# Side-chain substitutions in a nanobody against a bacterial helix-turn-helix protein

The site on this bacterial helix-turn-helix domain-containing protein posed a problem of mixed chemistry. Its helices and loops presented nonpolar side chains, exposed backbone and charges of both signs close together, and a binder had to cover the first without leaving the others poorly paired. All structures and effects on binding described here were computational estimates, untested by experiment.

Target sequence: MRPKKKSLGLVIVSLREHAKLSQELLAERAGVHRTYISQLERNLKSPTVETLTKIAFALGHKASRLLQLMEGDFDEL

Starting nanobody: QVQLVESGGGLVQAGGSLRLSCAASGSIFRNNNMGWYRQAPGKQRELVAAINTDGDTVYADSVKGRFTLSRDNAKNTVYLQMNSLKPEDTAVYYCNVLSVNDYWGQGTQVTVSS

Computed backbone of the complex, before any changes:
């Protein structure tokens, strides 16, 4: 069995780097400060659902996709 | 390259309404999240509203309850309905295709007089 749960920070880094966005550009598109993006990526802050949704939209996704990636899959129980 | 055309700006009295349109000329409109941003003189560009491909929306706190964003995928167009306008809403408004490109057009001027 492989644990598949991921932190929000890891999910954001992964999706942002896949989209080739800087932290600063992501912050602008999500309507948050760049420092906040950095803090989220380091798992130092927990966003509101509304803020998570803004970040997800800026990444080209829905909030539900980010949550799905965080929850992962358990193939063998 | 996605080509974006903003329209619908103008001069309006406080308390009035405007409807902005953003038409895309590219083939990727339907599959991408779209957003409206605004920039007042001397300020940084800020998010106003965004909409995903399913029609779910998010809004900046300053516009919640007053602005409504919708999309018409058949026309490759998003609409920003702006009600109860305030002088603080005065800005150039831009639309953008999120996460696909870094293109910012000329925008459309909205001026709200007191």
């Amino acid at each position: 069995m492989r644990p598949k749960k991921k932190s929000l920070g890891l999910v954001i880094v992964s999706l942002r780097e896949h989209a080739k966005l800087s932290q600063e550009l992501l912050a602008e598109r999500a309507g948050v400060h760049r420092t906040y993006i950095s803090q989220l990526e380091r798992n130092l802050k927990s966003p509101t659902v509304e803020t998570l949704t803004k970040i997800a939209f800026a990444l080209g996704h829905k909030a539900s996709r980010l949550l799905q990636l965080m929850e992962g899959d358990f193939d063998e129980l | 390259q996605v080509q974006l055309v903003e329209s619908g700006g103008g001069l309006v009295q406080a308390g009035g309404s405007l409807r902005l349109s953003c038409a895309a000329s590219g083939s990727i409109f339907r599959n991408n999240n779209m957003g409206w941003y605004r920039q007042a003189p001397g300020k940084q560009r800020e998010l106003v509203a965004a909409i995903n491909t399913d029609g779910d929306t998010v809004y900046a706190d300053s516009v919640k309850g007053r602005f409504t964003l919708s999309r018409d995928n058949a026309k490759n167009t998003v609409y920003l309905q702006m009600n109860s306008l305030k002088p603080e809403d005065t800005a150039v408004y831009y639309c953008n295709v999120l996460s696909v490109n870094d293109y910012w057009g000329q925008g459309t001027q909205v001026t709200v007089s007191s």

Numbering runs sequentially along each chain rather than by an antibody convention. All substitutions were in the binder, and each round was compared with the current lead, initially the starting nanobody.

In the starting model, the binder's CDR2 packed against target Phe57, while CDR1 hydrogen-bonded to nearby backbone. From the binder's framework, Tyr37 packed on target Arg29 and hydrogen-bonded to its backbone, and Arg45 and Lys64 formed salt bridges with target Glu28 and Glu50, respectively.

## Round 1: Ile51 to Glu and Asp102 to Ser

With Ile51 to Glu and Asp102 to Ser, predicted association was disfavored relative to the current lead. Ile51 in CDR2 had only grazed target Phe57, whereas Asp102 in CDR3 had formed a salt bridge with target Arg29. Serine lacks the charge for that pairing, but the variant could not be placed reliably and neither substitution was isolated.

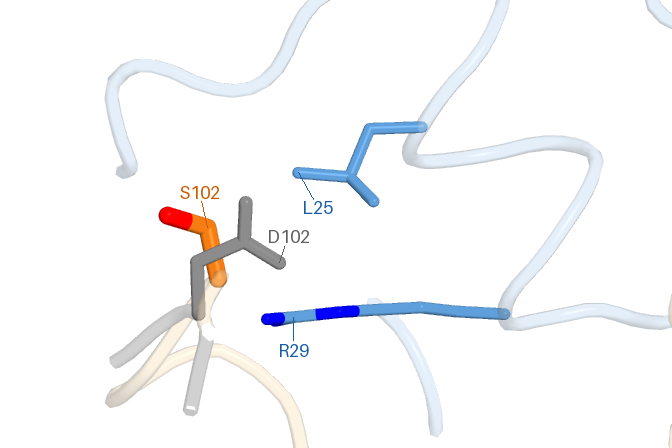
Asp102 to Ser near target Leu25 and Arg29, with the old side chain gray, the new one orange and target residues blue. Only one of the repeated predictions is pictured each time, with dashes for its possible hydrogen bonds; the description keeps to bonds found in a majority of the models.

## Round 2: Tyr59 to Trp and Ser99 to Asp

Predicted affinity following Tyr59 to Trp and Ser99 to Asp decreased sharply. Tyr59 in CDR2 had brushed target Glu50 and Lys54, and Ser99 in CDR3 had brushed target Arg29 and residues 58–60. No dependable binding mode emerged, which these marginal contacts did not explain.

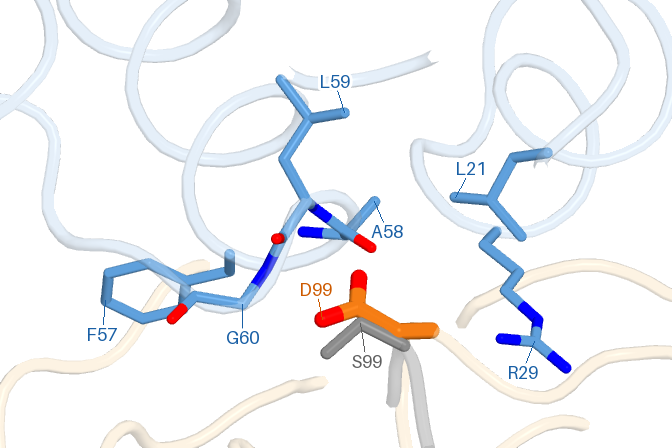
Ser99 to Asp, overlaid on the earlier pose, with target Arg29, Ala58, Leu59 and Gly60.

## Round 3: Ser99 to Arg

When Ser99 to Arg was applied, modeled binding stayed about level. The arginine retained only a glancing contact with target Arg29, suggesting that the longer side chain found no useful partner. The lead was unchanged.

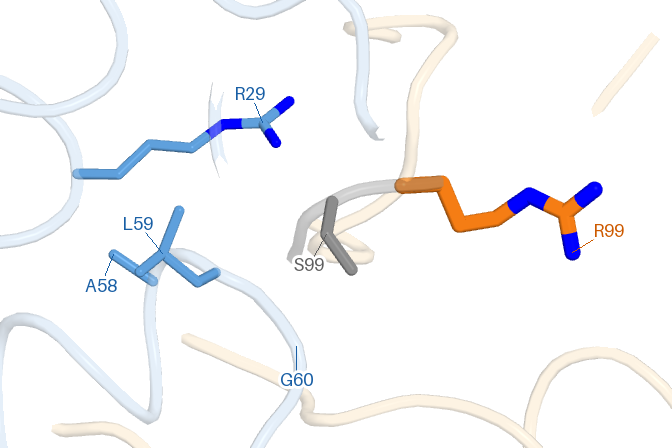
Ser99 to Arg beside target Arg29, Ala58, Leu59 and Gly60.

## Round 4: Asp56 to Ile and Leu98 to Gly

The computed effect of Asp56 to Ile and Leu98 to Gly on binding was strongly detrimental. Asp56 in CDR2 had scarcely met target Phe57, but Leu98 in CDR3 had packed on both Phe57 and Ala58. Removing that nonpolar cover plausibly contributed, although the substitutions were not separated and the variant's placement was uncertain.

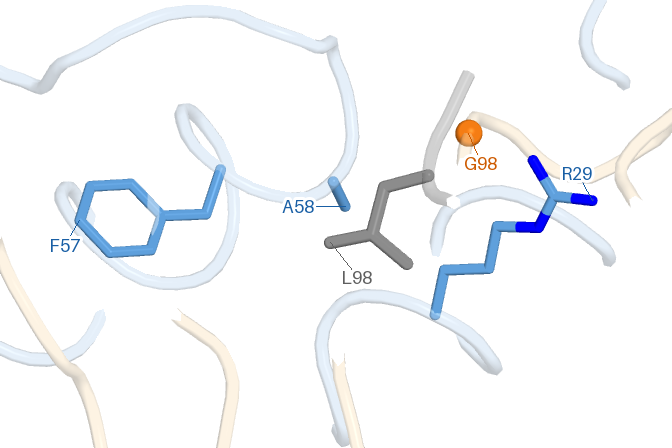
Leu98 to Gly, overlaid on the earlier pose, with target Arg29, Phe57 and Ala58.

## Round 5: Asn33 to Arg

Asn33 to Arg was predicted to give a much weaker binder. Asn33 in CDR1 had hydrogen-bonded to the backbone of target Phe57 and His61 and packed on Gly60. Arginine yielded no reliable complex, probably because it could not reproduce the short amide's close fit to that backbone.

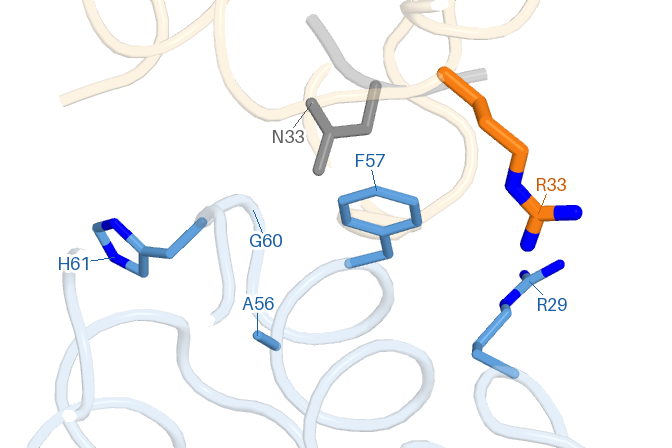
Asn33 to Arg with target Phe57, Gly60 and His61.

## Round 6: Asn33 to Pro and Asn101 to Phe

Asn33 to Pro was paired with Asn101 to Phe, and expected affinity worsened greatly. Proline cannot donate hydrogen bonds in place of Asn33, while Asn101 in CDR3 had only skimmed target Arg29. The lack of a well-defined complex was consistent with a need for the amide at 33, though the phenylalanine may also have contributed.

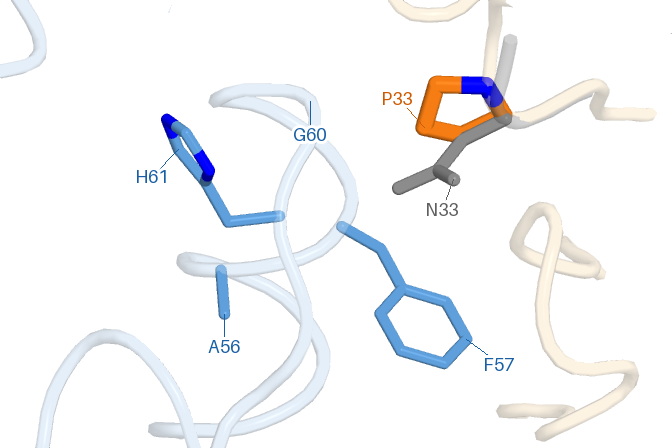
Asn33 to Pro, overlaid on the earlier pose, with target Phe57, Gly60 and His61.

## Round 7: Ala50 to Tyr and Tyr59 to Lys

For the binder carrying Ala50 to Tyr and Tyr59 to Lys, modeled association was strongly disfavored. Ala50 in CDR2 had packed on target Phe57, so a large ring there may have crowded the interface. No trustworthy pose was obtained, and an effect of replacing the peripheral Tyr59 could not be excluded.

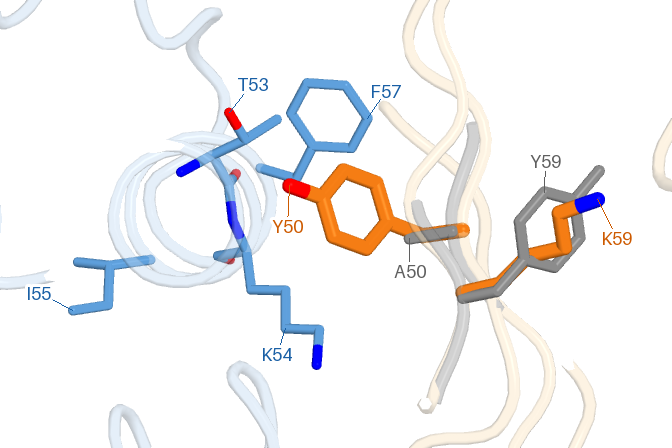
Ala50 to Tyr and Tyr59 to Lys, overlaid on the earlier pose, with target Lys54 and Phe57.

## Round 8: Ile51 to Trp and Val100 to Gln

Following Ile51 to Trp and Val100 to Gln, computed affinity fell steeply. Ile51 and the CDR3 residue Val100 had made only faint contact with target Phe57 and Arg29, respectively, which did not account for the poorly defined complex. Position 51 usually faces a nanobody's core, where tryptophan might have disturbed packing.

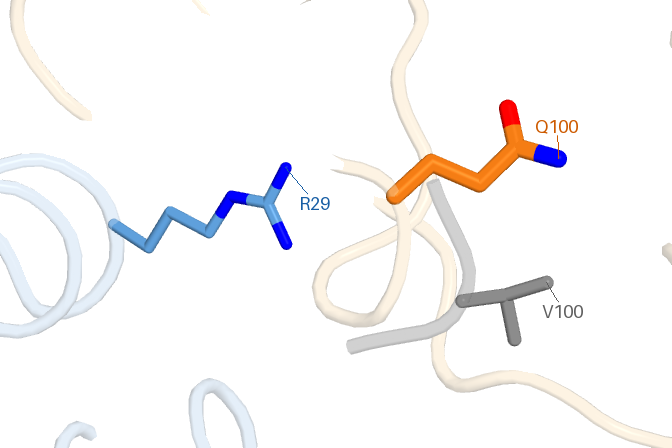
Val100 to Gln, overlaid on the earlier pose, with target Arg29.

## Round 9: Ala50 to Leu

On applying Ala50 to Leu, predicted binding went up. Alanine had packed only on target Phe57, whereas leucine also reached Lys54. It probably filled spare room between the aromatic ring and the lysine's hydrocarbon stem, outweighing the loss of packing between binder Leu98 and target Phe57. This variant became the current lead.

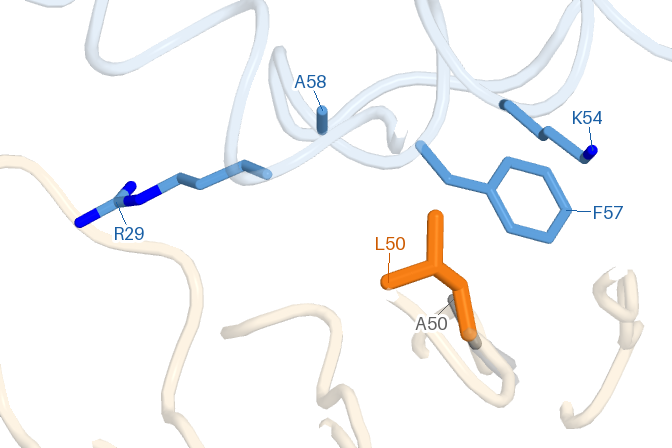
Ala50 to Leu with target Lys54, Phe57 and Ala58.

## Round 10: Ile51 to Tyr

The modeled effect of Ile51 to Tyr on binding was detrimental. Tyrosine touched target Phe57 as lightly as isoleucine had, but a backbone hydrogen bond that binder Ser99 made to target Arg29 in the current lead disappeared. The cost therefore seemed indirect, perhaps arising from a shift in the binding surface.

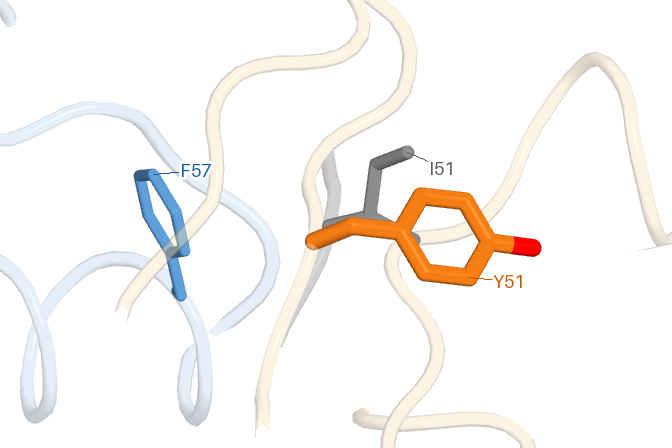
Ile51 to Tyr near target Phe57.

## Round 11: Asp54 to Met and Leu98 to Phe

Asp54 to Met with Leu98 to Phe was predicted to make a far poorer binder. Asp54 in CDR2 had formed a salt bridge with target Lys62, and Leu98 now packed on target Arg29. Either the lost charge or the rigid ring could have explained why no convincing complex was found.

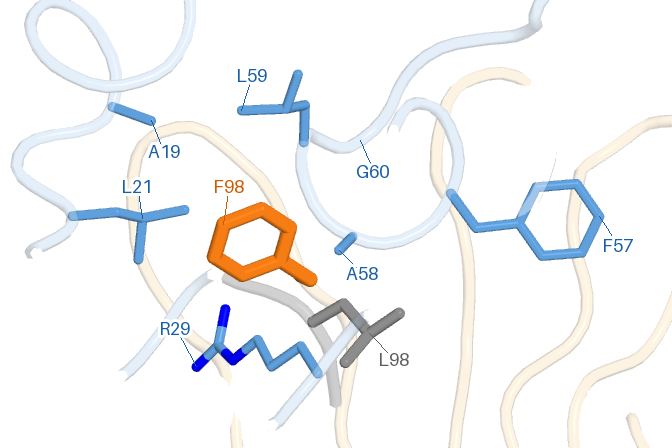
Leu98 to Phe with target Arg29, Phe57 and Ala58.

## Round 12: Leu98 to Lys and Ser99 to Gly

Leu98 to Lys and Ser99 to Gly were introduced together, and predicted affinity worsened markedly. The variant had no settled pose. Lysine would have brought a positive charge to where leucine packed on target Arg29, and glycine may have loosened the backbone through which Ser99 bonded to that same residue.

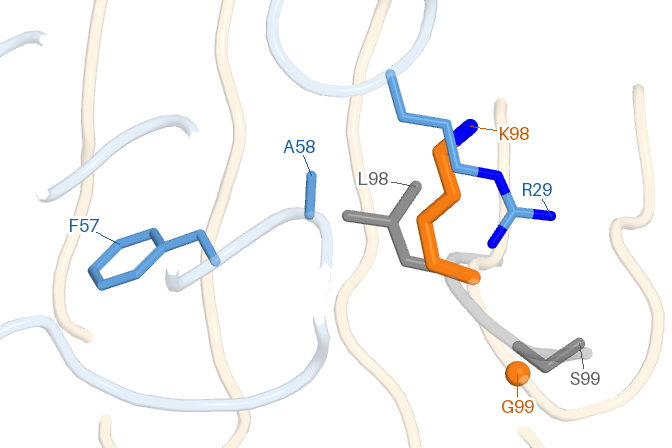
Leu98 to Lys and Ser99 to Gly, overlaid on the earlier pose, with target Arg29, Phe57 and Ala58.

## Round 13: Asn52 to Asp and Leu98 to Met

With Asn52 to Asp and Leu98 to Met, computed association was favored over the current lead. In CDR2, Asp52 preserved the asparagine's packing on target Phe57 and added a salt bridge to Lys62. That lysine also gained a salt bridge from binder Asp56 and packing from binder Asp54. The flexible Met98 kept its hold on target Arg29 and extended to Ala58. Charge pairing and packing may both have helped, and both substitutions were carried forward.

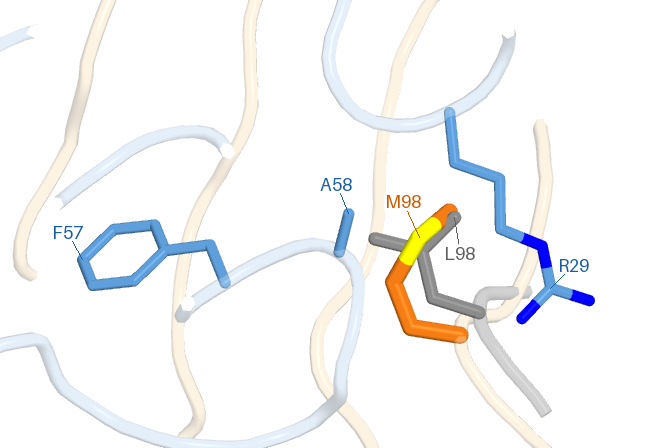
Leu98 to Met with target Arg29, Phe57 and Ala58.

## Round 14: Ile51 to Val and Asn96 to Asp

Expected affinity after Ile51 to Val and Asn96 to Asp decreased substantially. Ile51 had lain at the fringe of target Phe57, and Asn96 in CDR3 at the fringe of target Arg29. Both changes were modest in shape, and the earlier contacts gave no explanation for the loss of a reliable pose.

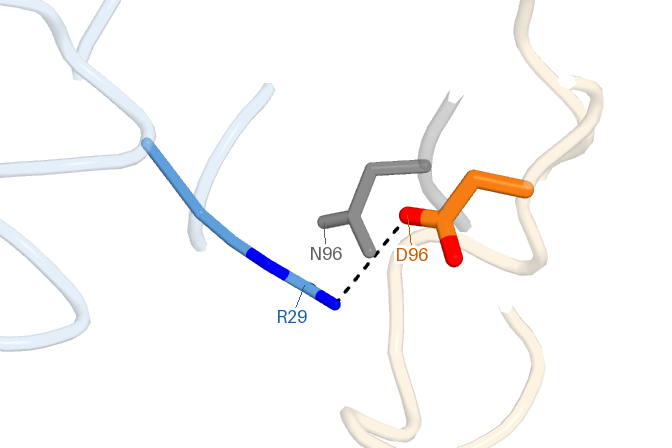
Asn96 to Asp near target Arg29.

## Round 15: Ser99 to Thr and Asn101 to Gly

When Ser99 to Thr and Asn101 to Gly were applied, modeled binding rose. Both positions made backbone hydrogen bonds to target Arg29 before and after, and binder Asp54 lost its packing on target Lys62, so the contacts did not explain the gain. Branched threonine and flexible glycine may together have suited the CDR3 conformation. The pair entered the current lead.

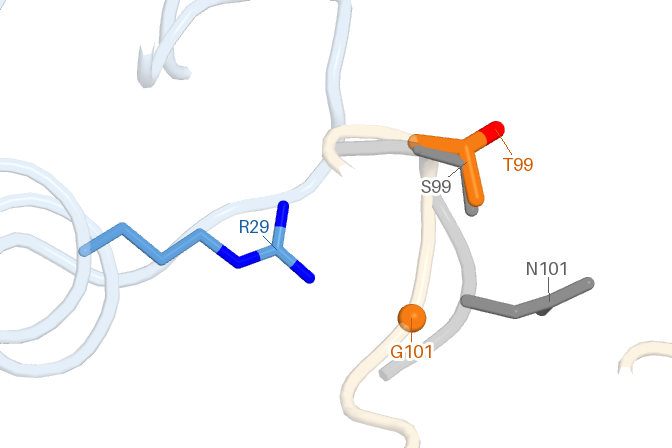
Ser99 to Thr and Asn101 to Gly beside target Arg29.

## Round 16: Thr57 to Met and Asp102 to Leu

The predicted effect of Thr57 to Met and Asp102 to Leu on binding was severely unfavorable. Binder position 57, in CDR2, still only grazed target Phe57, and leucine packed on target Leu25 as Asp102 had in the current lead. Binder Val58 even gained packing on target Thr53. These contacts left the decline unexplained, although removing a negative charge near target Arg29 may have mattered.

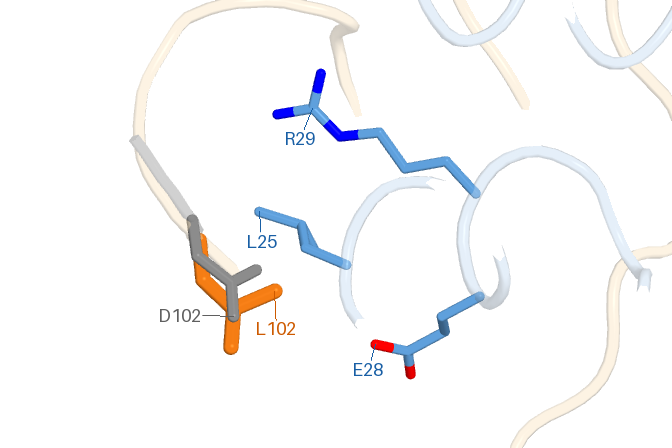
Asp102 to Leu with target Leu25, Glu28 and Arg29.

## Round 17: Asn33 to Asp

Asn33 to Asp was expected to yield a considerably weaker binder. Aspartate matches asparagine in size but lacks its side-chain hydrogen-bond donor. The absence of a credible complex suggested that the backbone of target Phe57 and His61 required the amide's chemistry as well as its shape.

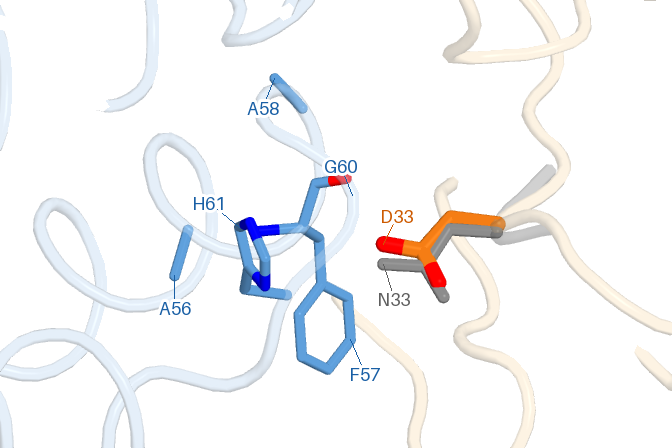
Asn33 to Asp, overlaid on the earlier pose, with target Phe57, Gly60 and His61.

## Round 18: Asp56 to Glu and Asn96 to Gln

Asp56 to Glu was combined with Asn96 to Gln, and predicted affinity was essentially maintained. Glu56 gave up the salt bridge to target Lys62 and merely brushed Phe57, while Gln96 lost the slight contact with target Arg29. Binder Asp52 and Asp54 probably sufficed to pair the lysine. Neither substitution was kept.

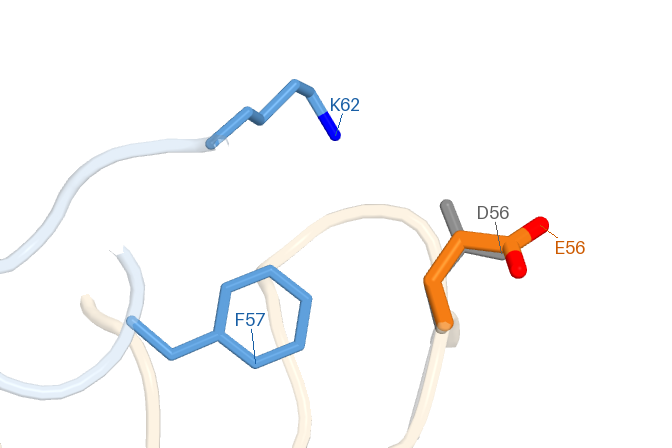
Asp56 to Glu with target Phe57 and Lys62.

## Round 19: Leu50 to Ser and Met98 to Phe

For the binder carrying Leu50 to Ser and Met98 to Phe, predicted association was heavily disfavored. Serine was probably too small and polar to replace leucine against target Lys54 and Phe57, and phenylalanine may have fitted poorly where methionine met target Arg29 and Ala58. The complex was too uncertain to distinguish these possibilities.

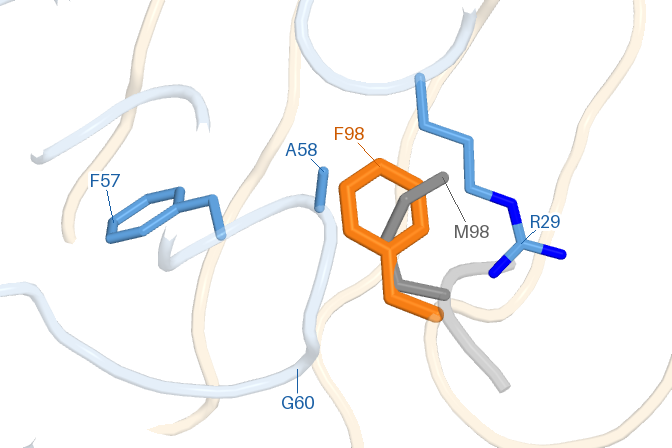
Met98 to Phe with target Arg29, Phe57 and Ala58.

## The resulting design and the target's preferences

The best design was that of round 15, carrying Ala50 to Leu, Asn52 to Asp, Leu98 to Met, Ser99 to Thr and Asn101 to Gly. It was predicted to bind far better than the starting nanobody, with a confidently modeled interface.

Final nanobody: QVQLVESGGGLVQAGGSLRLSCAASGSIFRNNNMGWYRQAPGKQRELVALIDTDGDTVYADSVKGRFTLSRDNAKNTVYLQMNSLKPEDTAVYYCNVMTVGDYWGQGTQVTVSS

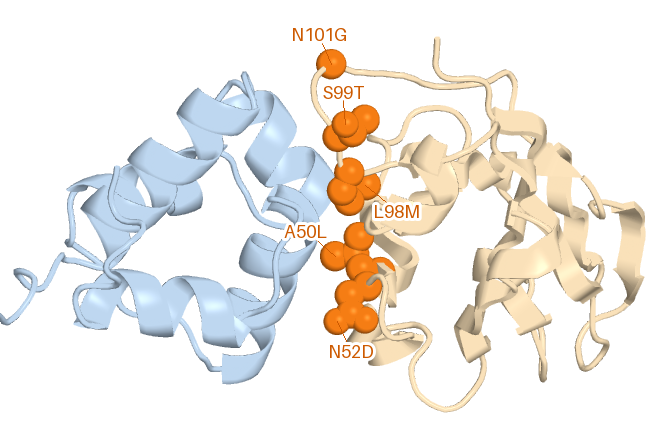
The final complex, with the target pale blue, the binder pale orange and side chains differing from the start as orange spheres.

The predictions favored asparagine at binder position 33, facing the backbone of target Phe57 and His61, and leucine at 50, covering target Lys54 and Phe57 alongside binder Val58. They also favored aspartates at 52 and 54 around target Lys62, with the salt bridge from 56 apparently dispensable. In CDR3, the preferred combination was a flexible, nonpolar Met98 against target Arg29 and Ala58, with Thr99 and Gly101 bonding to Arg29 through backbone. Support for the changes at 52, 98, 99 and 101 came only from paired substitutions. The framework contacts of Tyr37, Arg45 and Lys64 persisted but were never varied.

The models argued most directly against replacing binder Asn33 or placing tyrosine at 51, and every variant lacking Ile51 fared worse. Less conclusively, they disfavored tyrosine or serine at 50, glycine, lysine or phenylalanine at 98, and removal of the negative charge at 54 or 102.